Designing a minibinder for UPF0301 protein Bresu_0812

The site on UPF0301 protein Bresu_0812 mixes oily side chains with exposed backbone and charged loops. A binder has to cover the hydrophobic parts while offering partners to any polar groups it takes away from water.

Target sequence: MTAFEPLTGRLLVAMPGIGDPRFEHAVILVCAHDPDHAMGLRIDRPAPGVALKGVLTKLDVAAPDRTAATPVLVGGPVERERGFVLHTDDWMVDDSSSPVSEGLALTATREALAAMTDPLAGPRRAVLLLGYAGWGEGQLEEELAENVWLTADADLDLLFDTDFDTKWARALAGIGVDAARLSSQSGRA

Starting minibinder, 66 residues: MKRLGESEEDDYRLYYFEDDDYPWFLFEFKGNFYLINAEDEEELEKLIKEIVSNLGDYTLKDILRR

Modelled complex:
């Protein structure tokens, strides 16, 4: 007798005992969640060897110096080559941009890449991700019931800043969980 | 920036620079973009064929089921 509670716009925070090493210490923004499936984007893992400036150069788009340090993220293990731009909804393209939550949207077109470099007309904040995480029917709900994930509120600073190594602990702190205590548990009851 | 090249074949567009030894390639297919890491042209073509043949005809809305 459990009412369905969609998690779209919330964070999934991996518990230390997560058995799948692809998701160790993962912080995942849920982008879609209904009874049949969920889709999310991991926000705490930069992609090694690729940066936004390198991507923009391939498009022959002027890459301002401020984009040189902007990382590209690993969004998840599914379709690891497919690109997504997570961005503030002050920039949207009709028919292409999909709202995630208040103030936040997702777009997967080349226009979104170009817009990341436009300080006047582009979104105030944006990040490029490759790949995504997916859950089939009932899978996320089962994993939540098994305590694979904690849920947390997302905020724009956590989503978009580049202090990747601290995002897991910061997400936990936002719901009153001390990451140091959680990580140090080793089966002591 | 060096020379910009692009190749349009079977509904896709590949972006590269001829003297660029950066091993990532930007690939655009049916409105979606992809970044591919490949060591040589043979590997690159294989990965492109996998994308085109498997899931290349659905959009972000299909992934989100909206």
């Amino acid at each position: 007798m459990t009412a369905f509670e969609p998690l779209t716009g919330r964070l999934l925070v991996a518990m230390p005992g997560i058995g799948d090493p692809r998701f160790e210490h993962a912080v995942i923004l849920v982008c879609a969640h209904d009874p049949d499936h969920a889709m999310g984007l991991r926000i705490d893992r930069p992609a090694p060897g690729v940066a936004l400036k390198g991507v923009l150069t391939k498009l022959d788009v002027a890459a301002p110096d401020r984009t040189a340090a902007t990382p590209v993220l690993v969004g998840g293990p599914v379709e690891r080559e497919r690109g997504f731009v997570l961005h503030t909804d002050d920039w949207m393209v009709d028919d292409s941009s999909s709202p995630v939550s208040e103030g936040l949207a997702l777009t997967a077109t080349r226009e979104a890449l170009a817009a990341m470099t436009d300080p006047l007309a582009g979104p105030r904040r944006a990040v490029l991700l490759l790949g995504y995480a997916g859950w089939g029917e009932g899978q996320l709900e089962e994993e939540l019931a098994e305590n694979v994930w904690l849920t947390a509120d997302a905020d724009l600073d956590l989503l978009f800043d580049t202090d990747f190594d601290t995002k897991w602990a910061r997400a936990l702190a936002g719901i009153g969980v001390d990451a140091a205590r959680l990580s140090s548990q080793s089966g002591r009851a | 920036m060096k020379r910009l090249g692009e190749s349009e074949e079977d509904d896709y567009r590949l972006y590269y620079f001829e003297d660029d030894d950066y091993p990532w390639f930007l690939f655009e297919f049916k409105g979606n973009f992809y970044l591919i890491n490949a060591e040589d042209e043979e590997e690159l073509e294989k990965l492109i064929k996998e994308i085109v043949s498997n899931l290349g005809d659905y959009t972000l809305k299909d992934i989100l089921r909206r």

At the start, the binder's fourth strand forms backbone hydrogen bonds with target Glu81 and Gly83. Its second and third strands lie against target Lys58, and its second helix rests on the target's sheet.

All structures and binding effects here are computed, so treat them as plausible estimates rather than measurements. Each variant changes the binder and is compared with the current lead, the best design so far.

What happens on changing leucine 4 to tyrosine, tryptophan 24 to leucine and leucine 55 to lysine? Prediction: the variant ranks far lower. In the third strand, Leu24 still touches target Val50 but cannot make tryptophan's hydrogen bond to the target's Gly49 backbone. Position 4 loses target Asp60, and neighboring binder residues let go of target Lys58.

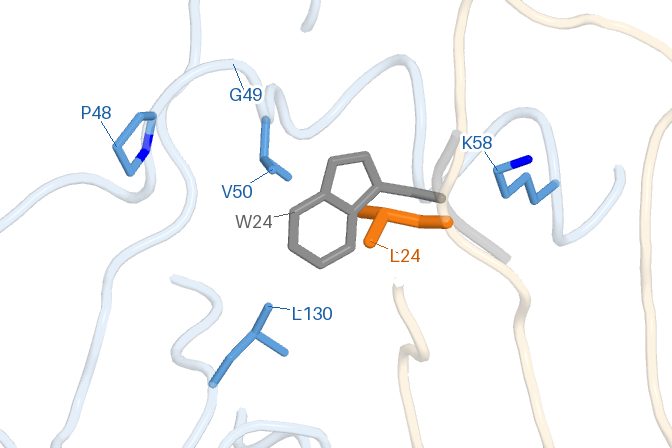
Tryptophan 24 to leucine, with the old side chain gray, the new one orange, and target residues including Gly49, Val50 and Lys58 blue. In every panel, a dashed line is a polar contact in that particular model; the text counts only contacts that most of the models share.

What about phenylalanine 17 to methionine, phenylalanine 33 to isoleucine and lysine 61 to alanine? Prediction: the set is tolerated, ranking about level, and is not kept. In the fourth strand, Ile33 gives up target Phe84, Val85 and Leu128 but adds contact with target Arg110 and a backbone hydrogen bond to Ala108, which may compensate.

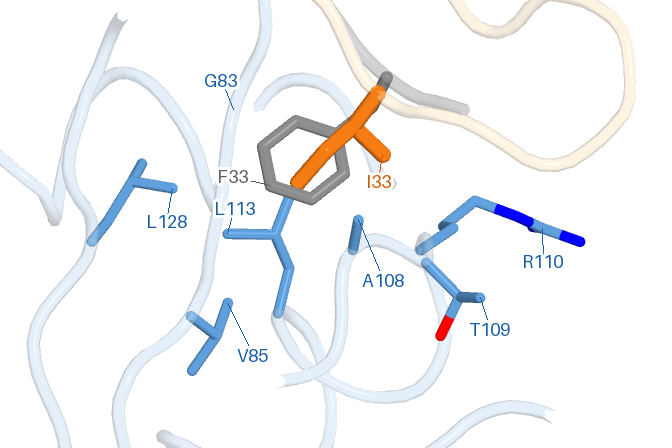
Phenylalanine 33 to isoleucine, near target Val85, Ala108 and Arg110.

How do phenylalanine 33 to methionine, leucine 35 to valine and leucine 64 to histidine fare? Prediction: the calculation disfavors them. Val35 keeps its partners, but Met33 loses target Val85 and Leu128. In the second helix, the more polar His64 leaves target Cys31, Ala32 and Met39, a patch that probably suits leucine better.

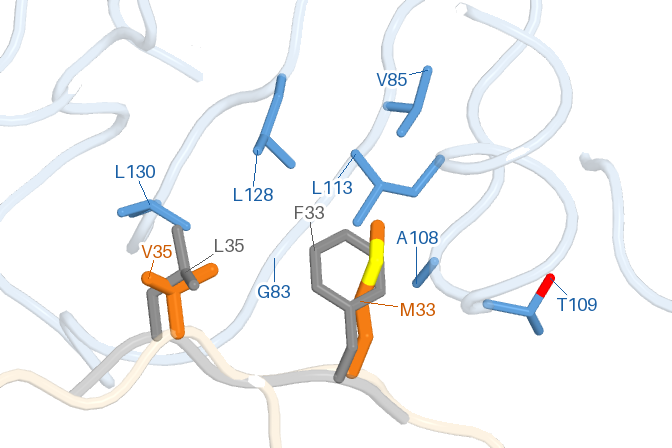
Phenylalanine 33 to methionine and leucine 35 to valine, near target Val85, Leu128 and Leu130.

What follows from tyrosine 15 to aspartate, phenylalanine 17 to glutamate and phenylalanine 33 to isoleucine? Prediction: computed affinity decreases. The second-strand rings cover target Thr57, Lys58, Leu59 and Arg110, whereas the acids find no lasting partner and the binder shifts. Since Ile33 is tolerated in an earlier variant, the acids are the likelier cause.

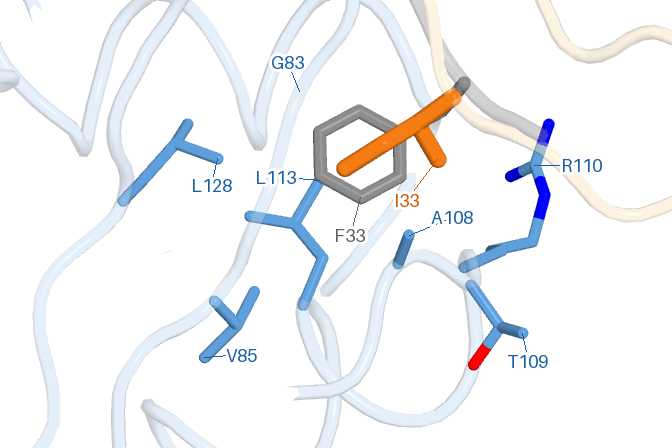
Phenylalanine 33 to isoleucine, beside target Gly83, Thr109 and Leu113.

What about methionine 1 to asparagine, tyrosine 15 to tryptophan and arginine 65 to tyrosine? Prediction: the effect is negative. The bulkier Trp15 still meets target Arg110, but without tyrosine's hydrogen bond or its contacts with target Lys58 and Leu59. In the binder's tail, Tyr65 only grazes target His37, where arginine rests against it.

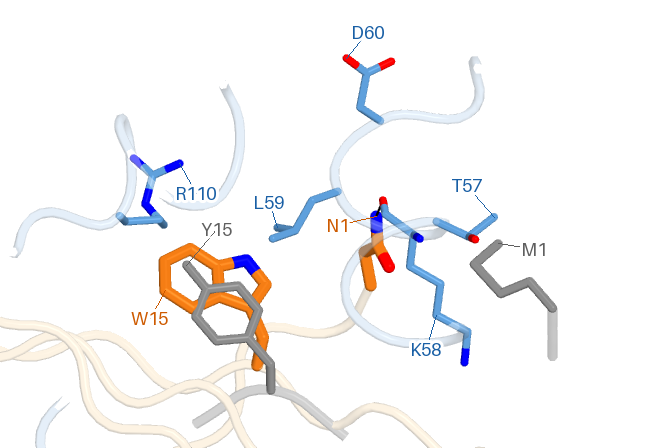
Tyrosine 15 to tryptophan and methionine 1 to asparagine, near target Lys58, Asp60 and Arg110.

Where do leucine 4 to lysine, tyrosine 22 to asparagine and tyrosine 34 to phenylalanine place the design? Prediction: it ranks lower. Lys4 gains a salt bridge to target Asp60, and Phe34 keeps its contacts. The short Asn22, however, loses a hydrogen bond to the target's Ala51 backbone and the ring's cover of Gly54 and Lys58, perhaps outweighing that gain.

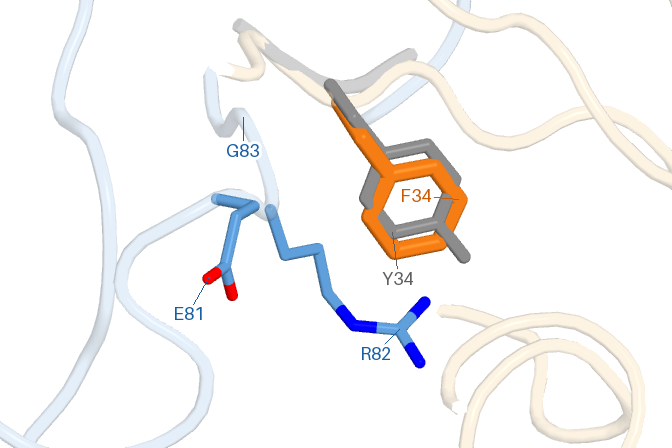
Tyrosine 34 to phenylalanine, beside target Glu81, Arg82 and Gly83.

What comes of phenylalanine 17 to threonine, tyrosine 22 to phenylalanine and phenylalanine 33 to valine? Prediction: modelled affinity decreases sharply. Thr17 leaves the interface, Phe22 lacks the hydroxyl that bonds to target Ala51, and Val33 falls short of target Val85 and Leu128. These losses may add up.

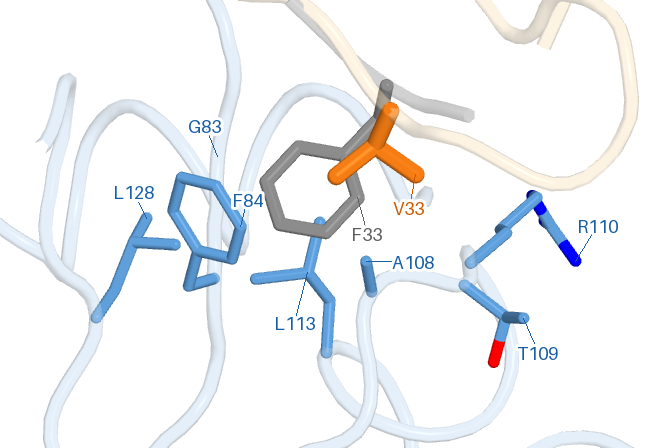
Phenylalanine 33 to valine, near target Thr109, Leu113 and Leu128.

How about phenylalanine 17 to methionine, leucine 26 to isoleucine and leucine 60 to serine? Prediction: the combination is damaging. Ile26 trades target Leu113 for Val55. In the second helix, Leu60 sits against target Phe84, Leu106, Thr107 and Ala108, and small, polar serine holds none of them, plausibly the main cost.

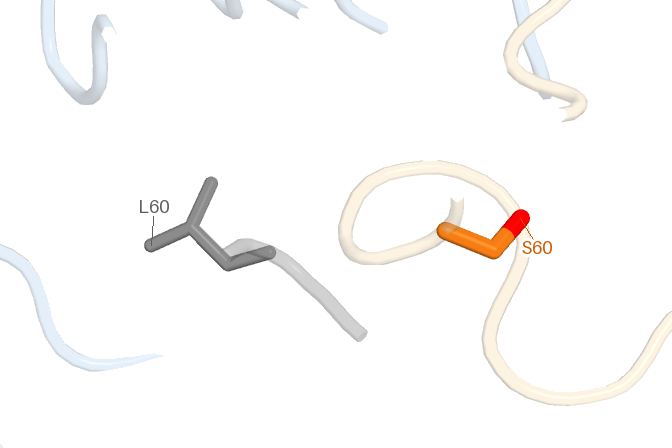
Leucine 60 to serine, with the old binder laid onto the new pose and no target residue near enough to draw.

What happens with aspartate 21 to glycine, tyrosine 34 to phenylalanine and tyrosine 58 to arginine? Prediction: the variant ranks higher and becomes the current lead, with all three changes kept. In a binder loop, Arg58 replaces a hydrogen bond to target Glu79 with a salt bridge, and forms hydrogen bonds with target Arg82 and Tyr132. Charge pairing is a likely contributor, though it is not tested alone. Gly21 stays off the target, and Phe34 keeps the same partners.

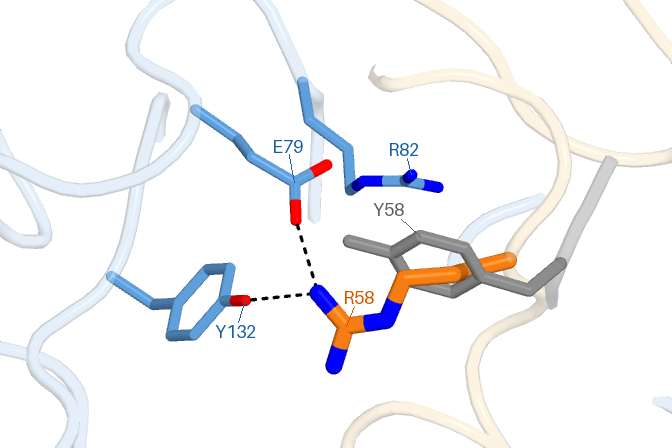
Tyrosine 58 to arginine, with target Glu79, Arg82 and Tyr132.

What do glutamate 18 to isoleucine, leucine 55 to asparagine and leucine 60 to phenylalanine do? Prediction: their effect is negative. Phe60 keeps leucine's partners and adds target Ser98, but binder Ile63 loses target Phe84 and binder Arg58 loses its bond to target Arg82. The larger ring may disturb how the helix sits.

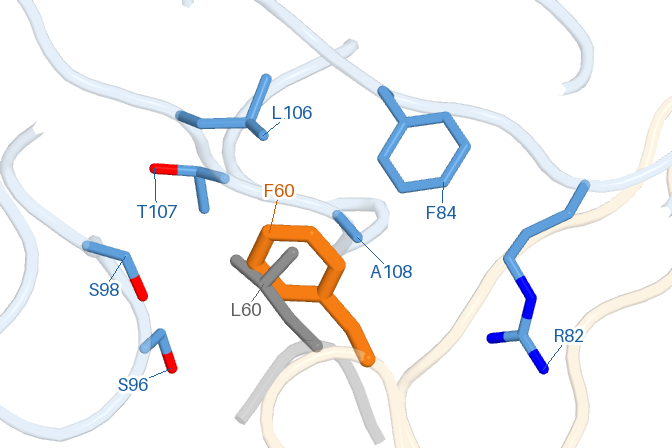
Leucine 60 to phenylalanine, near target Phe84, Ser98 and Leu106.

And leucine 60 to phenylalanine with isoleucine 63 to valine and arginine 65 to serine? Prediction: this set is disfavored. Phe60 and Ser65 make no stable contact, while the shorter Val63 retains only target Met39, losing Arg82, Phe84 and Tyr132. The second helix appears to loosen.

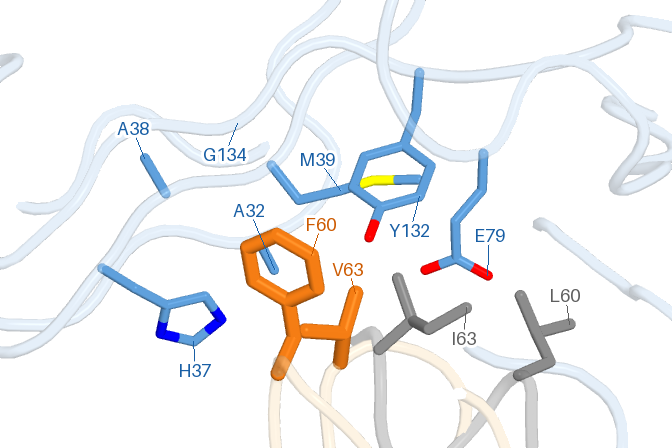
Leucine 60 to phenylalanine and isoleucine 63 to valine, with the old binder laid onto the new pose, near target His37, Met39 and Tyr132.

How do leucine 35 to isoleucine, leucine 55 to asparagine and arginine 66 to glutamine fare? Prediction: they are advantageous, and all pass into the current lead. Ile35 keeps target Leu130 and the backbone bond to Glu81 while adding Val55, suggesting a snugger hydrophobic fit. Asn55 preserves a backbone bond to target Arg82, and Gln66 bonds to target Ser98 instead of Cys31 and Pro99. No single change can take the credit.

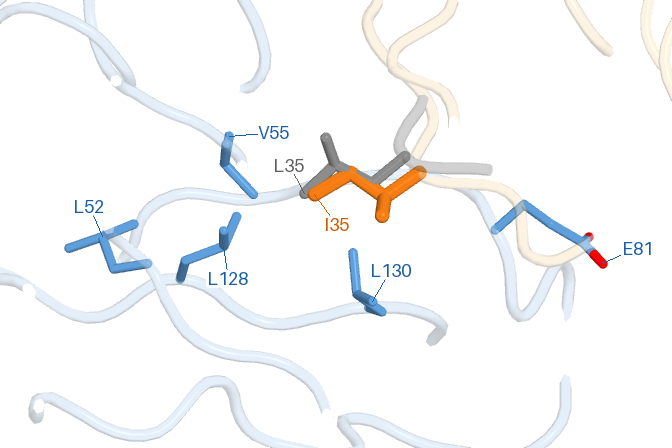
Leucine 35 to isoleucine, near target Val55, Glu81 and Leu130.

What about lysine 2 to tyrosine, phenylalanine 33 to tryptophan and lysine 61 to phenylalanine? Prediction: the variant ranks far lower. The binder cannot be placed reliably, so no new contacts explain the result. Tryptophan may be too large for the space Phe33 fills among target Val85, Leu113 and Leu128.

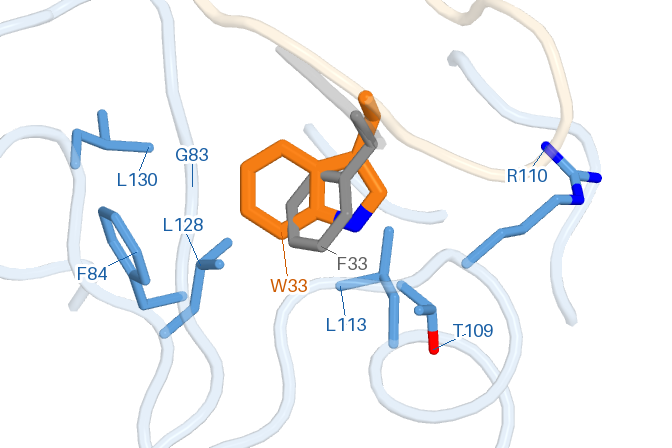
Phenylalanine 33 to tryptophan, with target Gly83, Leu113 and Leu128.

What follows from lysine 2 to glutamate, glycine 31 to aspartate and glutamine 66 to arginine? Prediction: computed affinity is about unchanged, and the current lead stays. Glu2 is off the interface, and Asp31 only brushes it. Arg66 drops the bond to target Ser98 while binder Arg13 is no longer close to like-charged target Arg110, effects that may be small or cancel.

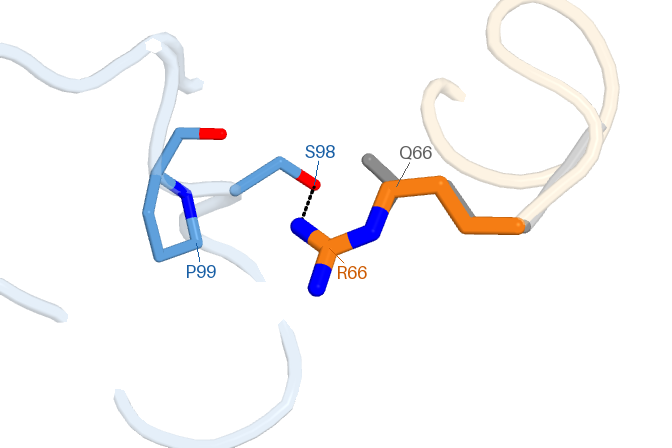
Glutamine 66 to arginine, beside target Ser98 and Pro99.

What comes of methionine 1 to glutamate, leucine 26 to methionine and isoleucine 63 to lysine? Prediction: the effect is strongly negative. Met26 keeps target Leu59. Lys63 gains a salt bridge to target Glu79, but abandons target Met39 and Phe84 and puts positive charge beside Arg82. Repulsion and lost hydrophobic contact probably cost more than the bridge returns.

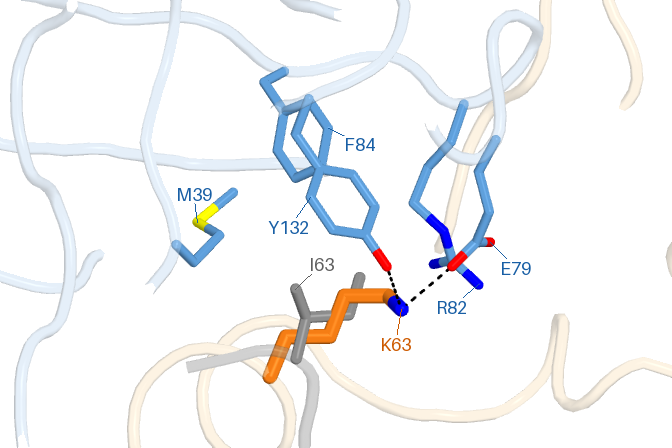
Isoleucine 63 to lysine, among target Met39, Glu79, Arg82 and Phe84.

How about glutamate 18 to isoleucine, aspartate 19 to serine and glycine 56 to lysine? Prediction: the calculation disfavors them. Ser19 preserves aspartate's hydrogen bond to the target's Ala51 backbone, but binder Asn55 and Arg58 lose their backbone bonds to target Arg82. Replacing the flexible glycine between them may reshape that loop.

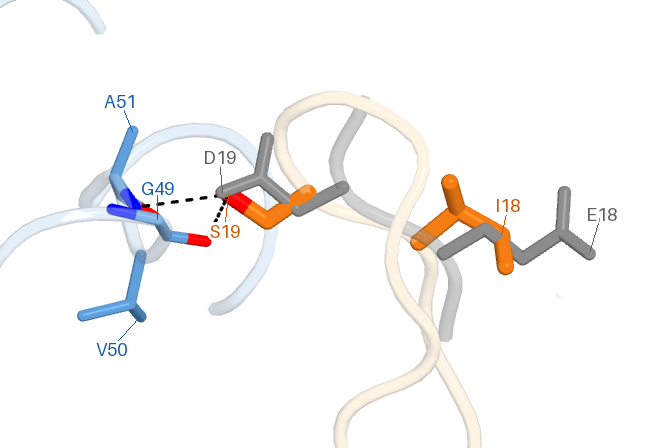
Aspartate 19 to serine and glutamate 18 to isoleucine, near target Gly49, Val50 and Ala51.

What if aspartate 19 to serine comes with glutamate 50 to arginine and arginine 65 to asparagine? Prediction: the variant ranks about the same and is not kept. Ser19 bonds to the target backbone at Gly49 as well as Ala51, Arg50 stays clear of the target, and Asn65 only skims target His37.

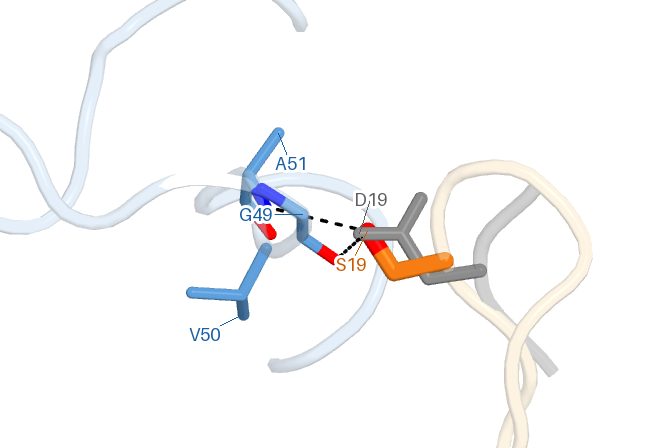
Aspartate 19 to serine, beside target Gly49, Val50 and Ala51.

What do leucine 26 to isoleucine, phenylalanine 34 to isoleucine and isoleucine 63 to valine do? Prediction: they are severely damaging. No dependable binding arrangement emerges, leaving the cause unclear. In the current lead, Leu26 meets target Leu59, Phe34 lies along target Glu81 and Arg82, and Ile63 reaches target Met39 and Phe84, so several regions change at once.

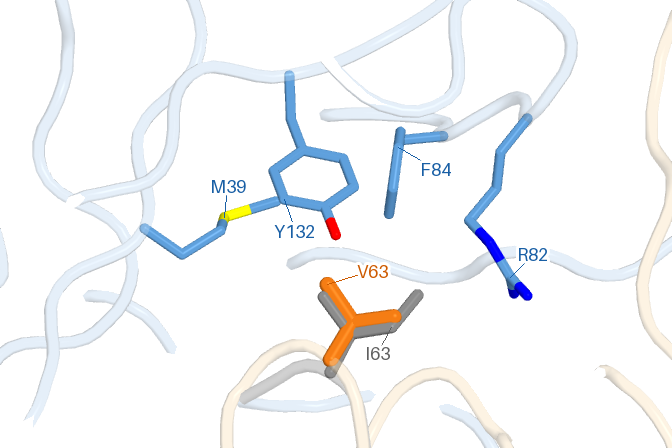
Isoleucine 63 to valine, with target Met39, Arg82, Phe84 and Tyr132.

The best design overall carries Gly21, Phe34, Ile35, Asn55, Arg58 and Gln66. It ranks far higher than the start, and its interface is confidently predicted.

Final sequence: MKRLGESEEDDYRLYYFEDDGYPWFLFEFKGNFFIINAEDEEELEKLIKEIVSNNGDRTLKDILRQ

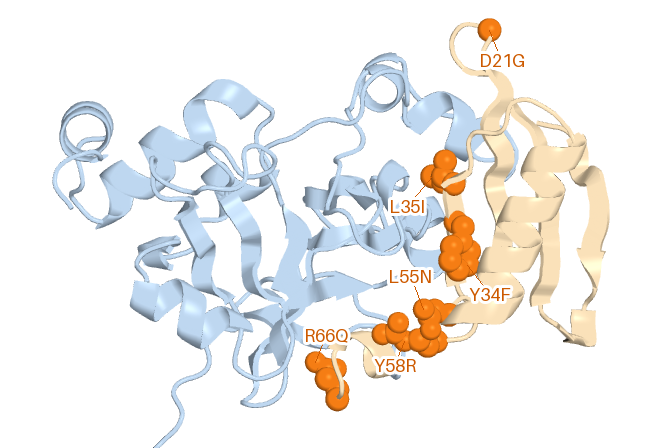
The final complex, with the target pale blue, the binder pale orange and side chains that differ from the start as orange spheres.

Because the changes come in groups, preferences at single positions are inferences. The predictions favor a binder strand bonded to the backbone of target Glu81 and Gly83, with phenylalanine at 33 (isoleucine appears tolerated), an aromatic ring at 34 and isoleucine at 35. They also favor medium-sized aliphatic residues, binder Leu60, Ile63 and Leu64, against the target's sheet, and arginine at 58 facing target Glu79, with glycine retained at 56.

They argue for keeping binder Tyr15, Tyr22 and Trp24, and a hydrophobic side chain at 17. The choices to avoid are polar or charged residues at binder positions 60, 63 and 64, acids at 15 and 17, extra bulk at 33 or 60, and a shorter side chain at 63.